The surface in question on egg-white cystatin is a largely hydrophobic patch, where strand residues and their neighbouring loops meet a short helical stretch carrying a tryptophan. A 72-residue minibinder covers it with its third and fourth helices. All the structures here are predicted, and every change in binding comes from a computational assessment of them rather than from measurement.

Target sequence: RKASGTTGGFKAGTYLPPPHSTTKPGFPVPMDTDNPGVRKAARFGVYQYNNSSNDLFLFKEWQINKAMVQIVRGLKYMLHVEIGRTVCEKREHSSLDSCHFQRKKKLQQMLKCYFEVWIVPWLQKAHVPVALCH

Starting binder: PSPRQMLEELNGGAVDPSSPNFAEDLIAFIKPYMKPDDFKETAAIVKELDGTKRVRVRLINLAKDYARDQMQ

Structure prediction before any mutation:
Amino acid sequence: RKASGTTGGFKAGTYLPPPHSTTKPGFPVPMDTDNPGVRKAARFGVYQYNNSSNDLFLFKEWQINKAMVQIVRGLKYMLHVEIGRTVCEKREHSSLDSCHFQRKKKLQQMLKCYFEVWIVPWLQKAHVPVALCH
Amino acid sequence: PSPRQMLEELNGGAVDPSSPNFAEDLIAFIKPYMKPDDFKETAAIVKELDGTKRVRVRLINLAKDYARDQMQ
Repeated sequence: RKASGTTGGFKAGTYLPPPHSTTKPGFPVPMDTDNPGVRKAARFGVYQYNNSSNDLFLFKEWQINKAMVQIVRGLKYMLHVEIGRTVCEKREHSSLDSCHFQRKKKLQQMLKCYFEVWIVPWLQKAHVPVALCH
Repeated sequence: PSPRQMLEELNGGAVDPSSPNFAEDLIAFIKPYMKPDDFKETAAIVKELDGTKRVRVRLINLAKDYARDQMQ
């Protein structure tokens, strides 16, 4: 079972981005970083990063530093997440749950990321319009 | 329980955004209508975001959206 972004029946890569109405529907509100929806959203951000990365290894969420949520049609998560390089090679298509972080200093890499993740859980839709890592 | 009934009840004011127990009231209302995983995730969101009356109205609208999507 490969961690290709499908969890609980969610389909990665819906082709329609959400409407750009974030300035009108309401203000984002803070949410606990331990919230299950926040954790799920962060993993989708990580999947998006890994999908577009040229790195040899998969990255995995290390720590969720801040979470904001906005109620739209569904939920828009705005997340600050640190991600770290794991021992799992991207080519192997390993499940991230079984991937440990790199322990050799030479291979260690941490990135600070900002993700925007739109989720409509009951429609099995998830989309990551923004994944900016440095 | 049917999605039409859920929507009709919500439109009829089944959950009062002025209630001192709003989060509990909304969570209890949606439980019989939602699939278990959807309910668990939605209940956590309601508990976390409950606050102003404006937010409460948006949480009710989220539940209405669920009902509408189940009706096709």

At the start, binder helix 3 lays I45, E48 and L49 against target M31, while helix 4 brings R58, L59 and L62 onto target I71. Binder D38, L62, Y66 and D69 gather around target W122. Salt bridges join binder E41 to target K40 and binder D69 to target R73.

Round 1 makes the edit R58→S in helix 4, and its predicted effect is to improve binding over the start. Serine touches target I71 just as arginine does, while elsewhere binder E41 loses its salt bridge and binder L49 leaves target M31. Those losses don't explain a gain, though a long, charged side chain may simply be awkward to fit here. This variant becomes the current lead.

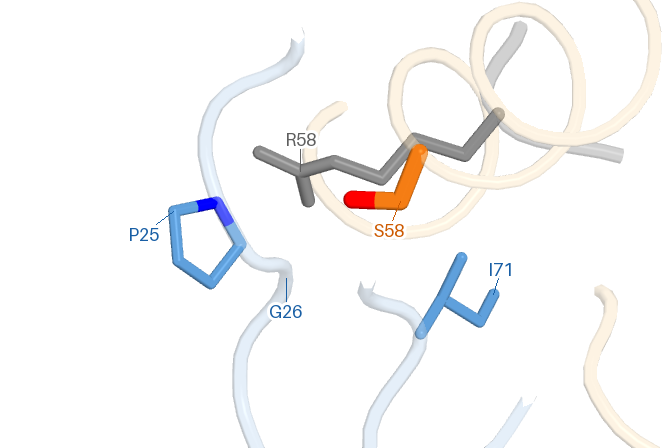
R58→S near target P25, G26 and I71, with the old side chain in gray, the new one in orange and target residues in blue. Only one of the repeated predictions is pictured each time, with dashes for its possible hydrogen bonds; the text counts only contacts that most of the models share.

Round 2 is E48→L in helix 3, and the computed effect is unfavorable. Both side chains rest on target M31, but only glutamate hydrogen bonds to the backbone of target D32. Leucine does remove a negative charge from beside that aspartate, so the polar contact seems to be worth more than the repulsion costs.

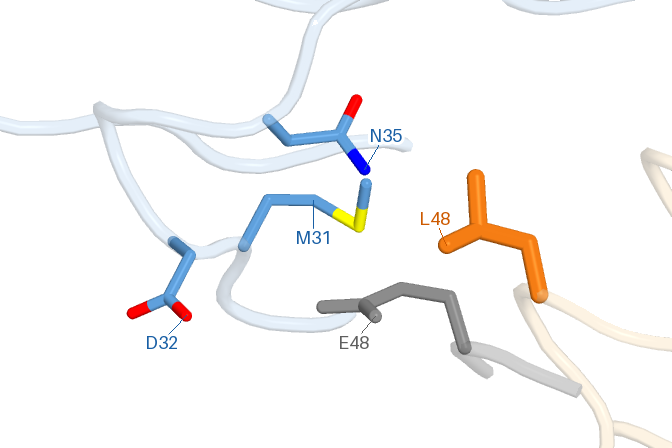
E48→L beside target M31, D32 and N35.

Once S58→W is introduced in round 3, the binder is predicted to become far weaker. The indole reaches beyond target I71 to loop residues G26 and F27, and the binder shifts its position. Even with the salt bridge from binder E41 to target K40 restored, the likely reading is that the ring crowds the loop. More contact need not mean a better fit.

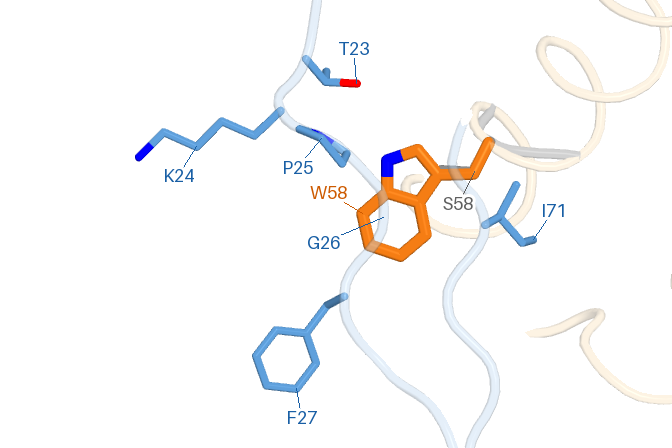
S58→W with target T23 through F27 and I71, the old binder laid onto the new pose.

In round 4, Q70→M strengthens modelled binding. Near the end of helix 4, glutamine only grazes target W122, whereas methionine settles against it, and binder L49 also regains target M31. A flexible, sulfur-containing side chain is a good partner for an aromatic ring, which plausibly accounts for the gain. The current lead is now R58→S/Q70→M.

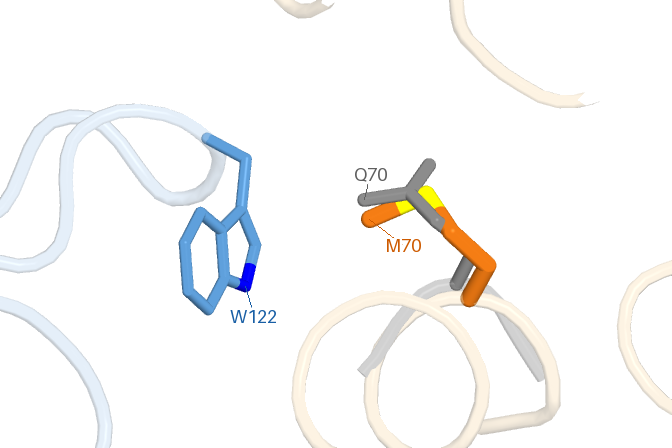
Q70→M next to target W122.

Round 5 tests S58→F, and the computed verdict is detrimental. Like tryptophan, phenylalanine adds target G26 and F27 to the contact that serine makes with I71. The penalty is smaller this time, but it again suggests that there is little room beside that loop, and serine stays.

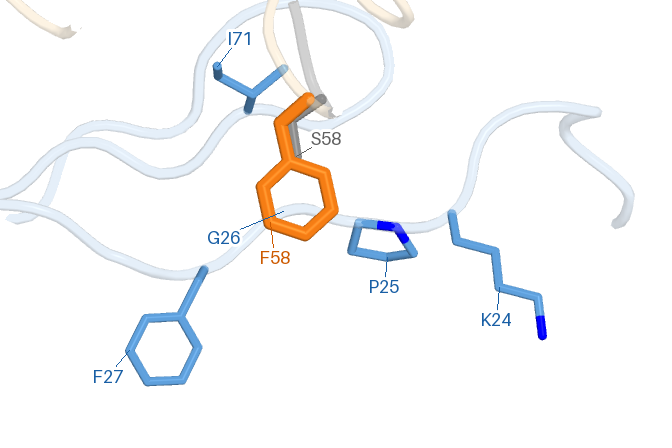
S58→F among target K24, P25, G26, F27 and I71.

What L62→Y does in round 6 is improve predicted binding over the current lead. In the middle of helix 4, leucine already touches target I71, G74 and W122. Tyrosine keeps them all and extends to target L75, while binder D65 comes into contact with W122. The larger ring probably fills the space between the strand residues and the tryptophan more completely. The edit is carried forward, giving R58→S/L62→Y/Q70→M.

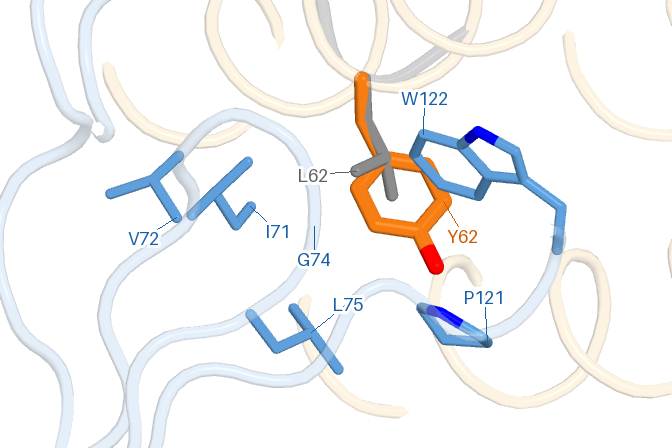
L62→Y with target I71, G74, L75 and W122, the old binder superimposed on the new pose.

Round 7 brings S58→I, with a strongly unfavorable effect on modelled binding. Isoleucine keeps target I71 and adds G26, and binder D65 picks up target T23. Branching close to the backbone may make this side chain hard to accommodate, so the trouble at position 58 appears to extend beyond aromatic rings.

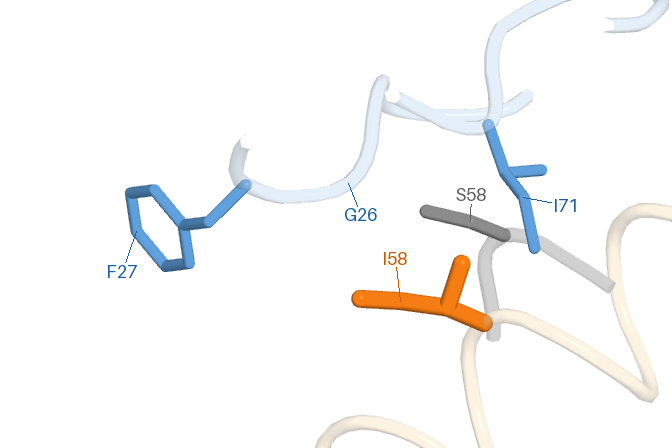
S58→I alongside target G26, F27 and I71.

With E48→G in round 8, the binder is expected to be weaker. In the current lead, this glutamate lies against target M31 and hydrogen bonds to target N35. Glycine holds no lasting contact, and the binder moves on the target. As with leucine, losing the polar interaction is a plausible cause, and glycine may also loosen helix 3.

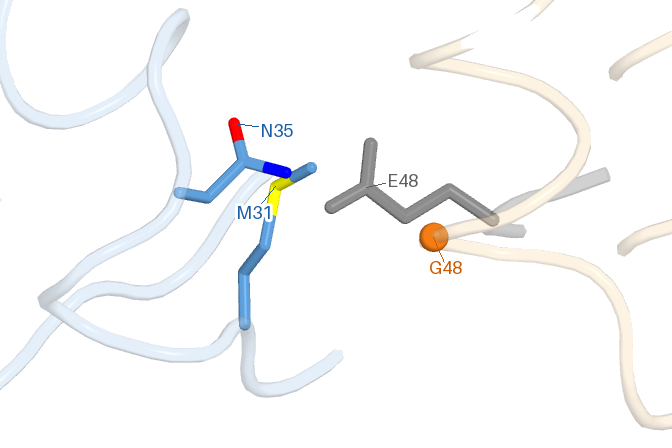
E48→G near target M31 and N35.

In round 9, R54→K leaves predicted binding about where it was. Either side chain leans from helix 4 onto target F27, and both offer a long aliphatic stem ending in a positive charge, so they probably do the same job. The current lead keeps its arginine.

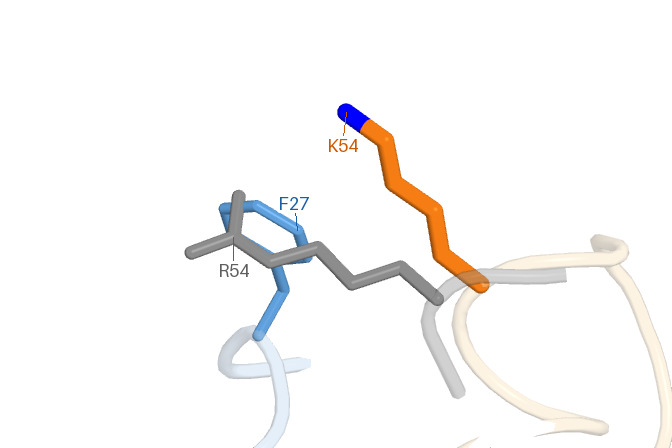
R54→K beside target F27.

Round 10 tries L59→F, which the computation finds inconsequential. Phenylalanine takes over leucine's contact from helix 4 to target I71 without finding another partner. Binder L49 loses I71 and binder D65 loses target W122, so any benefit from the bigger ring may be offset nearby. Leucine is retained.

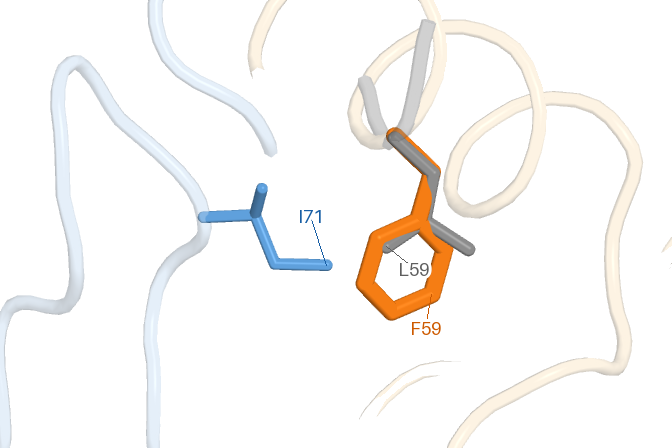
L59→F next to target I71.

What D65→M does in round 11 is reduce predicted binding. The aspartate on helix 4 sits against target R73 and W122. Methionine keeps both and adds target V72, but the binder repositions, with its L49 now reaching target V29. An acidic group may suit the neighbourhood of the positive R73 better, even without a salt bridge.

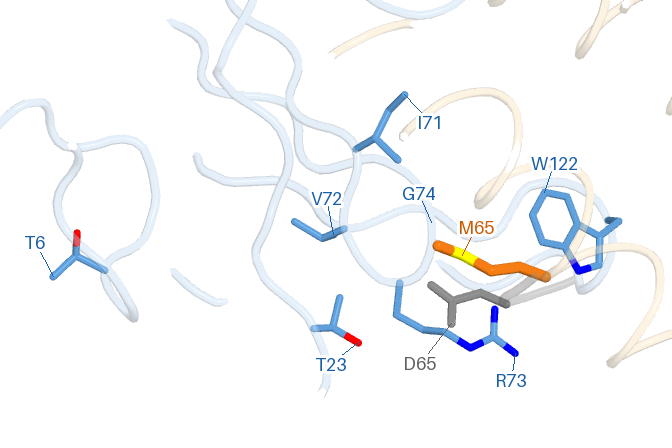
D65→M with nearby target residues including V72, R73 and W122.

Round 12 is N11→E in helix 1, and the modelled effect is neutral. Neither residue has a persistent contact with the target, which fits the result. The hydrogen bond from binder E48 to target N35 disappears too, a hint that this particular bond is not the whole of that glutamate's value. The edit is not kept.

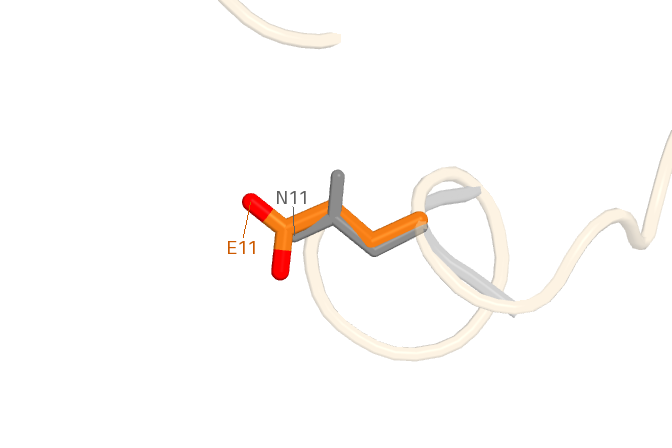
N11→E, with the old binder laid onto the new pose and no target residue close enough to draw.

Once L49→K goes in for round 13, the computation gives a far weaker binder. Leucine on helix 3 nestles among target M31, V69 and I71, all nonpolar. The lysine variant cannot be placed reliably on the target, so its contacts are unknown, but burying a charge in that cluster would presumably be costly.

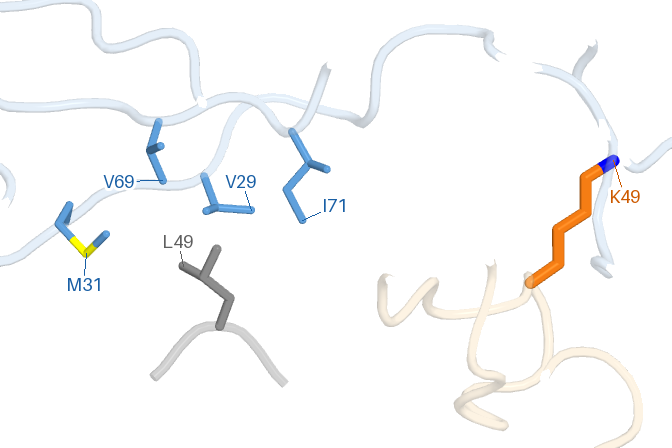
L49→K laid onto the earlier design's pose, with target V29, M31, V69 and I71.

In round 14, G12→N leaves computed binding essentially unchanged. This helix 1 position makes no sustained contact with the target as either glycine or asparagine. Binder D65 gains a contact with target T23 to no evident benefit, and the current lead stands.

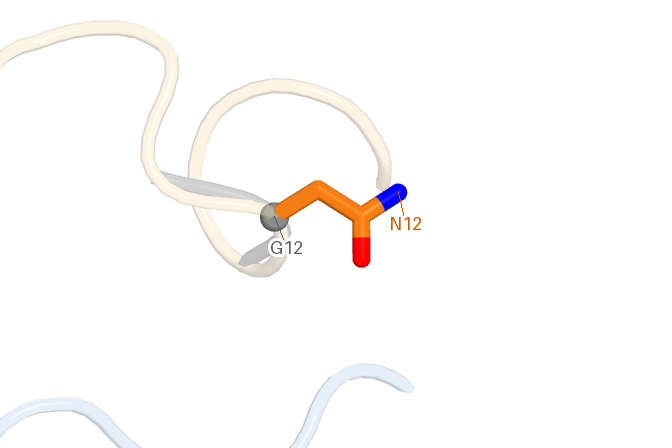
G12→N, with the old binder overlaid on the new pose and no target residue within drawing range.

Round 15 tests Y62→D, and the predicted verdict is severely detrimental. Tyrosine spans target I71, G74, L75 and W122, whereas the aspartate variant yields no trustworthy binding arrangement. Since leucine serves here and tyrosine does better, the position seems to need hydrophobic bulk, which a short, charged side chain cannot supply.

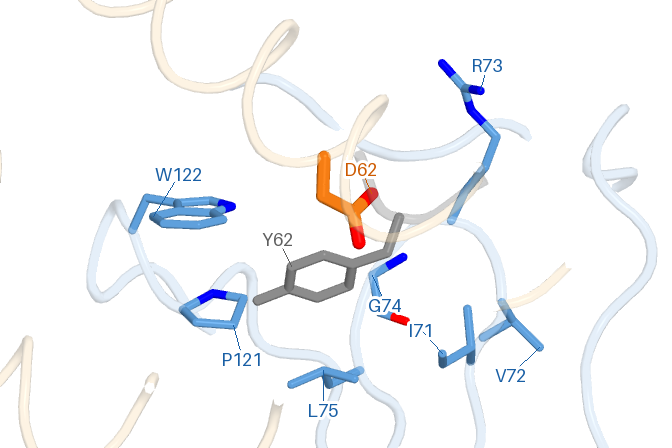
Y62→D among target residues including I71, G74, L75 and W122.

In round 16, the effect of L59→Y is to cut predicted binding sharply. Tyrosine still touches target I71, while binder L49 trades I71 for target V29. Binder E48 hydrogen bonds to the backbone of target D32, close to that residue's like charge. These contacts don't clearly explain so large a drop. Because phenylalanine is tolerated, one suspect is the added hydroxyl, which may lack room or a polar partner.

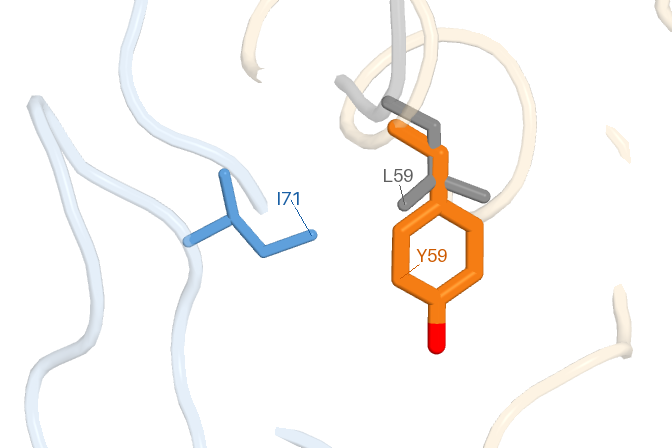
L59→Y beside target I71.

Round 17 is D65→L, and it comes out unfavorable for modelled binding. Leucine preserves the contacts with target R73 and W122, but the binder shifts, its L49 reaches target V29, and its D69 loses the salt bridge to R73. Both nonpolar replacements at position 65 move the binder and fare worse, suggesting that aspartate helps seat this part of the helix.

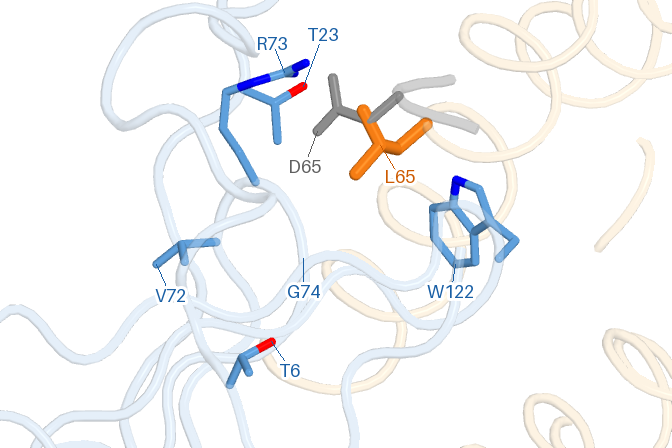
D65→L near target V72, R73, G74 and W122.

With D69→S in round 18, the binder is predicted to hold less tightly. Serine, near the end of helix 4, still touches and hydrogen bonds to target W122. It gives up aspartate's salt bridge to target R73 and its contact with target L123, and either loss could contribute. Aspartate stays.

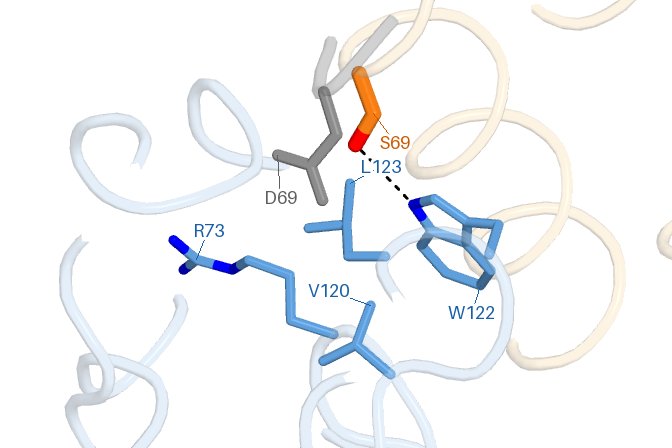
D69→S with target R73, V120, W122 and L123.

The best design overall is R58→S/L62→Y/Q70→M, the current lead since round 6. It is predicted to bind far better than the start, and its interface is modelled with confidence.

Final binder: PSPRQMLEELNGGAVDPSSPNFAEDLIAFIKPYMKPDDFKETAAIVKELDGTKRVRVSLINYAKDYARDMMQ

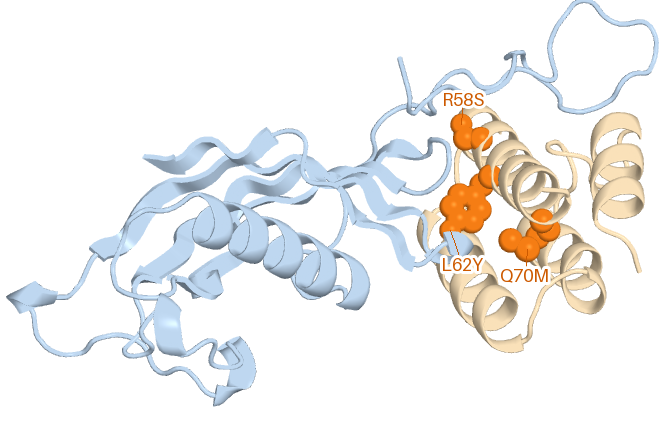
The whole final complex, with the target in pale blue, the binder in pale orange and the side chains from R58→S/L62→Y/Q70→M as orange spheres.

For this target, the predictions favor well-fitted nonpolar coverage of I71, W122 and their surroundings. On the binder, that means leucine at 49 against target M31, V69 and I71, tyrosine at 62 spanning target I71, L75 and W122, and methionine at 70 joining binder Y66 on the tryptophan. Position 59 accepts leucine or phenylalanine, while 58, beside the target's G26 loop, does best with the small serine among the residues tried.

Around that core, the predictions favor acidic binder residues: glutamate at 48 within hydrogen-bonding reach of the target's D32 backbone or N35, and aspartates at 65 and 69 beside target R73. The swaps tried at binder positions 11, 12 and 54 make little computed difference. The things to avoid are lysine at 49, aspartate at 62, bulk at 58, tyrosine at 59, and trading the acidic residues for uncharged ones, even when the replacement touches more of the target.